# Shaping an antibody against a molybdopterin synthase sulfur carrier subunit

How does an antibody grip a surface that mixes opposite charges, polar amides, exposed backbone and hydrophobic side chains? Covering polar groups costs them their water, so the binder must offer replacement partners as well as a matching shape. That is the problem posed by this site on the molybdopterin synthase sulfur carrier subunit from Kyrpidia. All structures and binding effects described here come from computation, not measurement.

Target sequence: MRVNVLWFAELADRMNERETVIELPEGVAVRDLRGRVGDQFGQIADLLDRCMVAINGEYAGPERVLKSGDQVAFIPPVSGG

Starting antibody Fv: VH: EVQLQQSGAELVKPGASVKLSCTASGFTFTNFMLHWVKQRPEKGLEWIGRINPYNGAAKYDPKFQDKATITADTSSNTAYLQLSSLTSEDTAVYYCAGLSLLGGAYWGQGTTLTVSS VL: DIQMTQSPASLSASVGETVTITCRASGNVSFLLAWYQQKQGKSPQLLVYNAYELADGVPSRFSGSGSGTQYSLKINSLQPEDFGSYYCQHHYNHKATFGGGTKLEIK

Numbering runs sequentially along each chain. Antibody residues are marked heavy or light, and all others belong to the target. Each variant is made from, and compared with, the baseline: the best design so far.

## 1. Heavy Tyr54→Glu

Problem: What happens when heavy Tyr54→Glu puts an acid in CDR-H2?

Solution: The variant is predicted to bind far worse. The tyrosine hydrogen-bonds to target Arg14 and lies against Arg14 and Gln43. Glutamate might seem a natural partner for arginine, but the variant cannot be placed reliably. The broad ring probably supplies contact that a charge cannot replace.

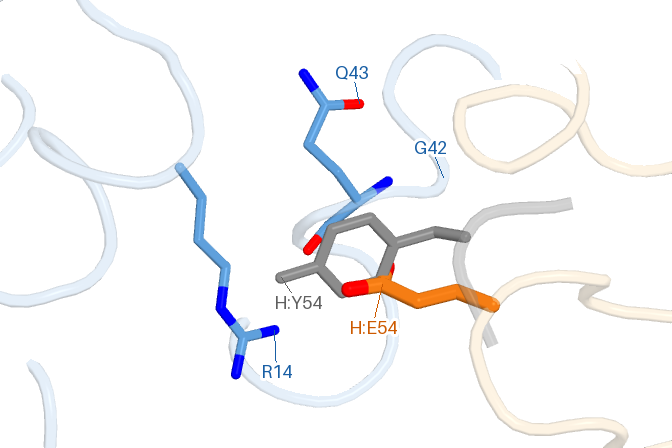
Heavy Tyr54→Glu near target Arg14, Gly42 and Gln43, with the old side chain gray, the new one orange and target residues blue. In every panel, a dashed line is a polar contact in that particular model; the description keeps to bonds found in a majority of the models.

## 2. Light Asn50→Val

Problem: How does CDR-L2 respond to light Asn50→Val?

Solution: The change is predicted to be deleterious. Asparagine rests against target Pro25 and hydrogen-bonds to Arg36. Valine's side chain cannot form such a bond, a plausible cause, although the new pose is uncertain.

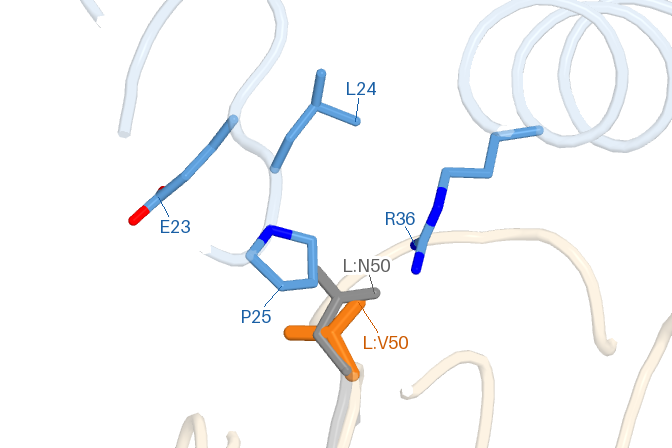
Light Asn50→Val, overlaid on the earlier design's pose, with target Glu23, Leu24, Pro25 and Arg36.

## 3. Heavy Tyr54→Ser, heavy Ser100→Thr, light Tyr49→Asp

Problem: What follows from combining heavy Tyr54→Ser, heavy Ser100→Thr and light Tyr49→Asp?

Solution: Together they are predicted to destabilize the complex greatly, and no dependable pose emerges. Serine removes the ring beside target Arg14, threonine adds bulk where heavy Ser100 bonds to Gln40, and aspartate puts an acid at a framework position that grazes Glu23. Any of these could contribute.

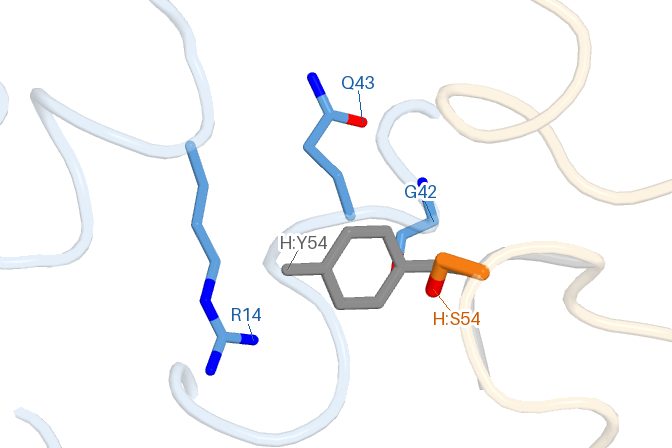
Heavy Tyr54→Ser, overlaid on the earlier design's pose, with target Arg14, Gly42 and Gln43.

## 4. Heavy Asn31→Val

Problem: Does heavy Asn31→Val suit CDR-H1?

Solution: This variant is predicted to bind worse. Heavy Asn31 makes a backbone-to-backbone hydrogen bond with target Gly42, and it touches and hydrogen-bonds to Gln43. Branched, nonpolar valine may fit these polar surroundings poorly, but its placement is too uncertain to tell.

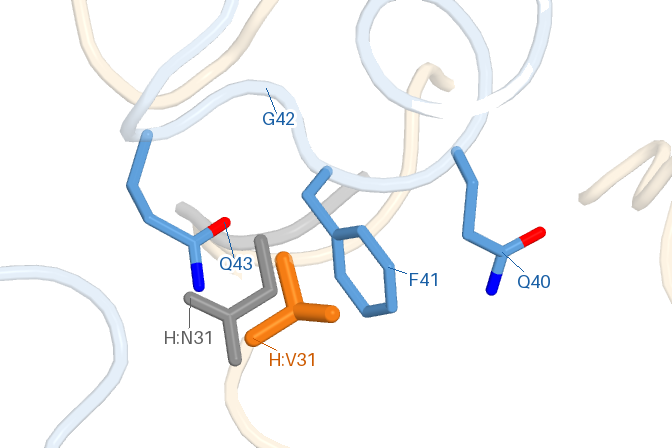
Heavy Asn31→Val with target Gln40, Phe41, Gly42 and Gln43.

## 5. Heavy Leu101→Pro

Problem: What does heavy Leu101→Pro do in CDR-H3?

Solution: The modelled interface improves greatly. Leucine lies against target Arg36 and Asp39. Proline keeps those contacts, reaches Gln40 and adds a hydrogen bond from its backbone to Arg36. Its ring restricts backbone rotation, which may hold the loop in a shape suited to the target helix. This variant becomes the baseline.

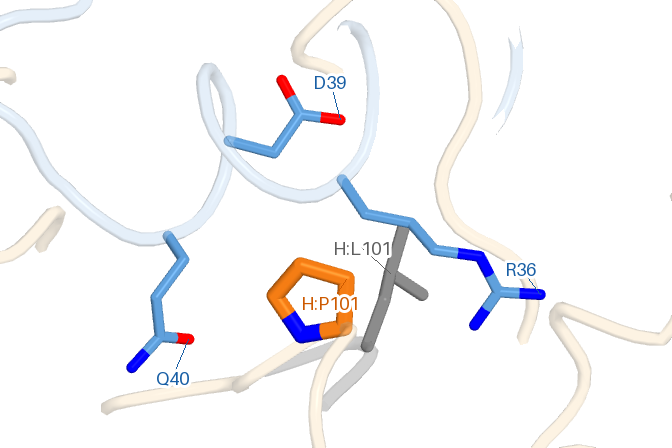
Heavy Leu101→Pro with target Arg36, Asp39 and Gln40.

## 6. Heavy Asn31→His, heavy Met33→Phe, light Phe31→Gly

Problem: How do heavy Asn31→His, heavy Met33→Phe and light Phe31→Gly fare together?

Solution: The combination is predicted to bind better. Histidine preserves the backbone bond to target Gly42 and the contact with Gln43. Where methionine meets only Gly42, phenylalanine also covers Gly38, Asp39 and Gln40, plausibly because glycines let a flat ring approach closely.

The new light-chain glycine gives up most contact with Pro25, while light Leu32 gains Pro25 and Val28. Heavy Arg50 forms a salt bridge with Asp39, though heavy Phe32 and light Ser30 lose contacts. No single change can take the credit, and all three enter the baseline.

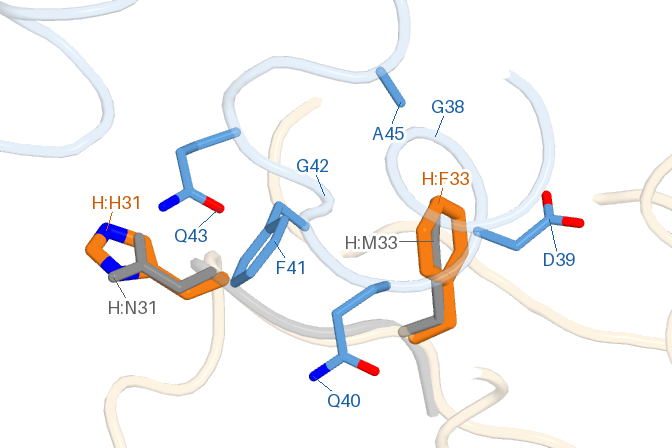
Heavy Met33→Phe and Asn31→His with target Gly38, Asp39, Gln40, Phe41, Gly42, Gln43 and Ala45.

## 7. Light Asn93→Leu

Problem: What is the effect of light Asn93→Leu in CDR-L3?

Solution: It is predicted to destabilize the complex. Asparagine has no lasting target contact, and leucine only brushes Asp39. Light His94 gains a backbone bond to Asp39, but the heavy Arg50 salt bridge and the bond from light His90 to Arg36 disappear. The cost therefore seems indirect.

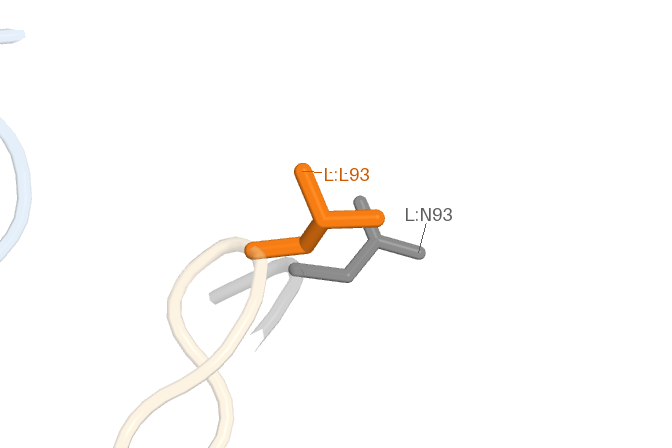
Light Asn93→Leu, with no target residue near enough to be drawn.

## 8. Heavy Arg50→Lys, Asn52→Tyr and Ser100→Met

Problem: Where do heavy Arg50→Lys, heavy Asn52→Tyr and heavy Ser100→Met lead?

Solution: The modelled interface deteriorates sharply. Lysine keeps the salt bridge to target Asp39, and tyrosine keeps the bond to the Gly42 backbone. Methionine, however, touches Gln40 without serine's hydrogen bond, and heavy Tyr54 loses Gly42 and Gln43. These losses may outweigh gains elsewhere, including a backbone bond from heavy Leu102 to Gln40.

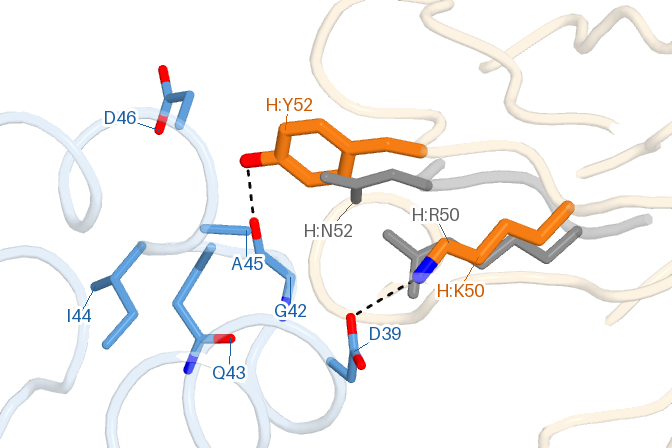
Heavy Asn52→Tyr and Arg50→Lys with target Asp39, Gly42, Gln43, Ile44, Ala45 and Asp46.

## 9. Heavy Phe32→His

Problem: What comes of exchanging rings in CDR-H1 through heavy Phe32→His?

Solution: The change is predicted to be neutral. Both rings merely skim target Gln40 and Gly42, which may explain the tolerance. Light His90 loses its bond to Arg36 without evident cost. The baseline keeps phenylalanine.

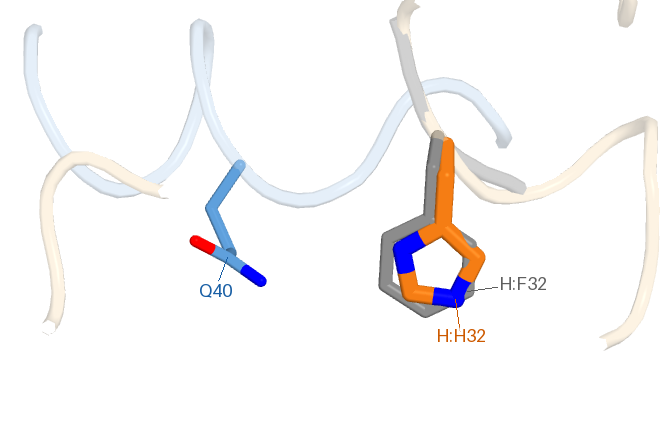
Heavy Phe32→His with target Gln40.

## 10. Heavy Phe32→Tyr, heavy Tyr54→Asp, light His91→Trp

Problem: What results from heavy Phe32→Tyr, heavy Tyr54→Asp and light His91→Trp?

Solution: The variant is predicted to bind much worse. The new tyrosine stays peripheral, while aspartate retains target Gln43 but loses Arg14 and Gly42. Tryptophan gives up histidine's faint contacts with Arg36 and Asp39. Heavy Pro101 also loses its bond to Arg36, and light Leu32 leaves Pro25 and Val28. Removing heavy Tyr54 is a likely contributor, though not isolated here.

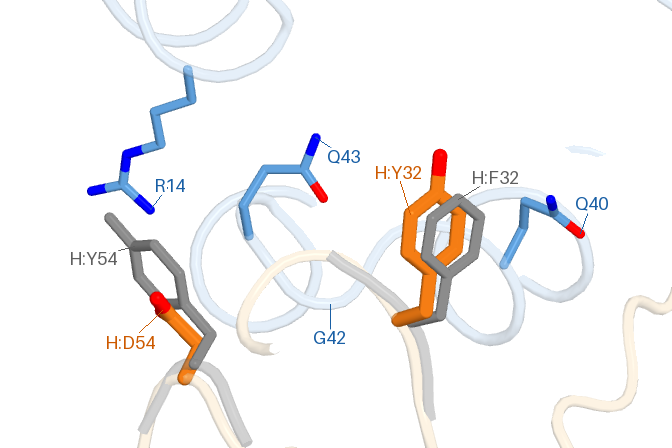
Heavy Tyr54→Asp and Phe32→Tyr with target Arg14, Gln40, Gly42 and Gln43.

## 11. Light Leu32→Arg

Problem: How does a positive charge in CDR-L1, from light Leu32→Arg, affect the complex?

Solution: The modelled interface deteriorates. Leucine nestles against target Pro25, Val28, Asp32 and Arg36, with a backbone bond to Arg36. Arginine gains a salt bridge to Asp32 but abandons Pro25 and Val28 and brings like charge close to Arg36. The heavy Arg50 salt bridge also goes. Apparently the new ion pair, even with fresh light-chain bonds to Arg36, cannot repay the lost fit.

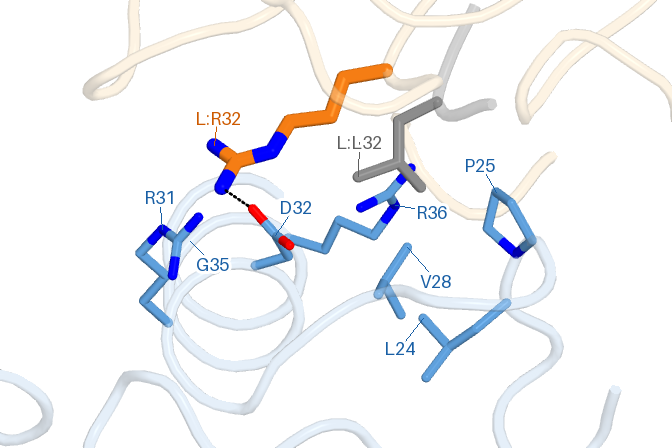
Light Leu32→Arg with target Leu24, Pro25, Val28, Arg31, Asp32, Gly35 and Arg36.

## 12. Heavy His31→Asn, heavy Gly103→Asp, light Leu32→Arg

Problem: What if light Leu32→Arg accompanies heavy His31→Asn and heavy Gly103→Asp?

Solution: The set is predicted to be strongly deleterious. Arginine again pairs with target Asp32, now also bonding to its backbone, and again sits near Arg36. Asparagine keeps histidine's contacts, and aspartate grazes Gln40 where glycine has no steady contact. The contacts do not clearly explain the larger penalty, though losing glycine's flexibility could strain CDR-H3.

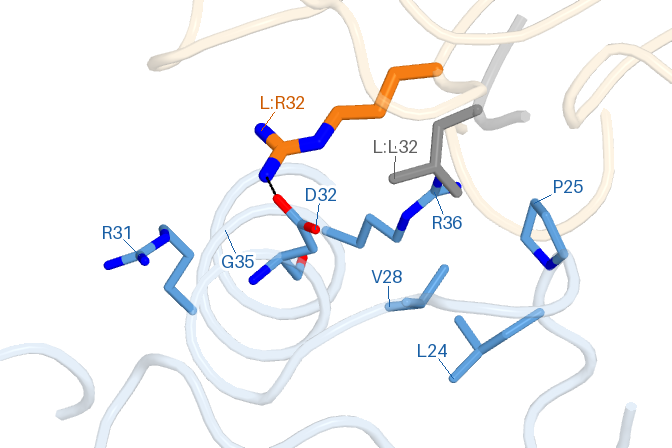
Light Leu32→Arg in this combination, with target Leu24, Pro25, Val28, Arg31, Asp32, Gly35 and Arg36.

## 13. Light His91→Leu

Problem: Is light His91→Leu a good match for CDR-L3?

Solution: It is predicted to bind worse. Histidine lightly contacts target Arg36 and Asp39, whereas leucine skims only Asp39. New hydrogen bonds form nearby, but heavy Arg50 loses its salt bridge and light Leu32 loses Val28 and Asp32. Histidine may help position its neighbors.

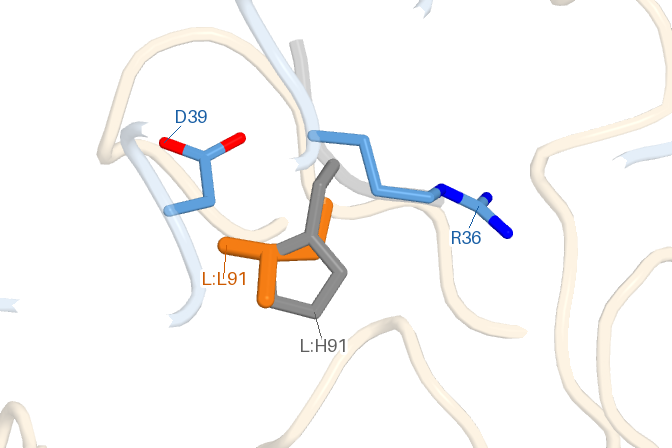
Light His91→Leu with target Arg36 and Asp39.

## 14. Light Leu32→Glu, Asn50→Leu and His90→Glu

Problem: What do light Leu32→Glu, light Asn50→Leu and light His90→Glu do together?

Solution: They are predicted to destabilize the complex severely. Light Glu32 forms a salt bridge with target Arg36 but gives up Pro25, Val28 and Asp32. Light Leu50 touches Glu23 and Pro25, yet lacks the bond that asparagine makes to the Glu23 backbone in this baseline. Light Glu90 loses histidine's bond to Arg36, and heavy Pro101 also parts from Arg36. Again, an ion pair seems insufficient compensation, although the changes cannot be separated.

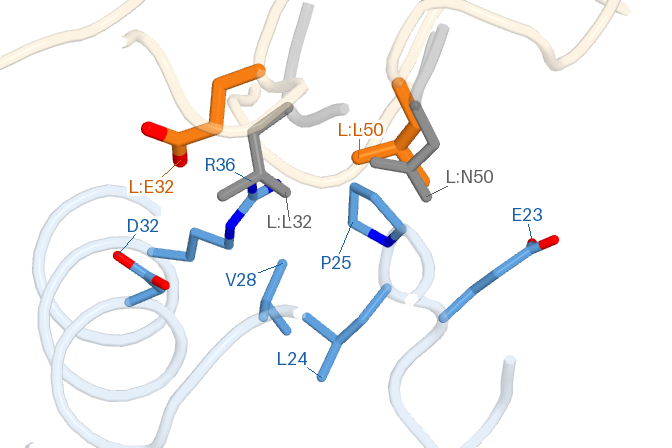
Light Leu32→Glu and Asn50→Leu with target Glu23, Leu24, Pro25, Val28, Asp32 and Arg36.

## 15. Heavy Phe33→Leu, heavy Tyr54→Ile, light Leu33→Trp

Problem: How does the design respond to heavy Phe33→Leu, heavy Tyr54→Ile and light Leu33→Trp?

Solution: The variant is predicted to bind far worse, and its pose is unresolved. It removes both the ring covering target Gly38, Asp39, Gln40 and Gly42 and the ring beside Arg14 and Gln43. Tryptophan adds bulk at a position without steady target contact. Lost aromatic surface or internal crowding could be responsible.

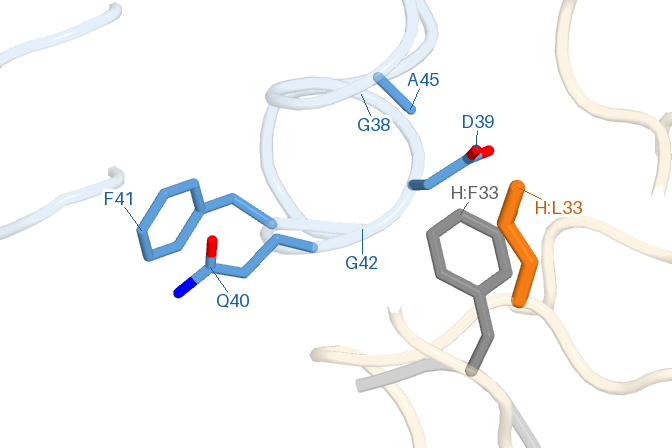
Heavy Phe33→Leu with target Gly38, Asp39, Gln40, Phe41, Gly42 and Ala45.

## What this target wants

The best design is variant 6, carrying heavy Leu101→Pro, heavy Asn31→His, heavy Met33→Phe and light Phe31→Gly. It is predicted to bind far better than the start, with a confidently modelled interface.

Final sequence: VH: EVQLQQSGAELVKPGASVKLSCTASGFTFTHFFLHWVKQRPEKGLEWIGRINPYNGAAKYDPKFQDKATITADTSSNTAYLQLSSLTSEDTAVYYCAGLSPLGGAYWGQGTTLTVSS VL: DIQMTQSPASLSASVGETVTITCRASGNVSGLLAWYQQKQGKSPQLLVYNAYELADGVPSRFSGSGSGTQYSLKINSLQPEDFGSYYCQHHYNHKATFGGGTKLEIK

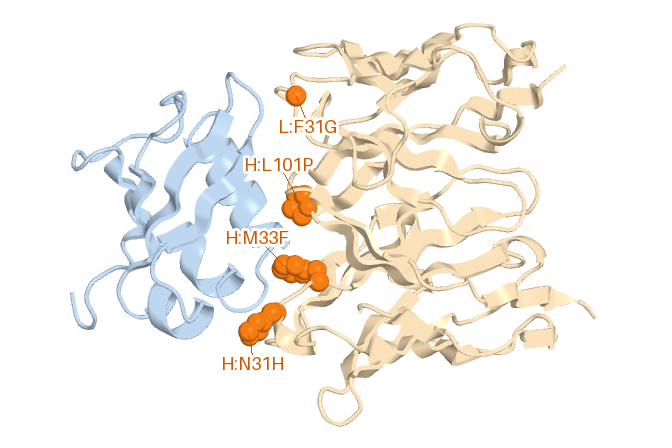
The final complex, with the target pale blue, the binder pale orange and side chains that differ from the start as orange spheres.

The predictions favor close-fitting rings and hydrophobic side chains. Heavy Pro101, the only gain isolated to one change, sits against target Arg36, Asp39 and Gln40. Heavy Phe33 covers the surface from Gly38 to Gly42, and heavy Tyr54 offers an aromatic face to Arg14 and Gln43. Light Leu32 meets Pro25 and Val28, while heavy Leu102, never varied, contacts Ile22 and Phe41.

Polar partners complete the favored design. Heavy His31 and Asn52 bond to the Gly42 backbone, heavy Ser100 to Gln40, and light Asn50 to the Glu23 backbone. Heavy Arg50 and light His94 engage Asp39.

The predictions disfavor removing the heavy Tyr54 ring, placing charge at light position 32, and putting aliphatic side chains at heavy position 31 or light positions 50, 91 and 93. Here, a new salt bridge is not expected to justify giving up a snug fit.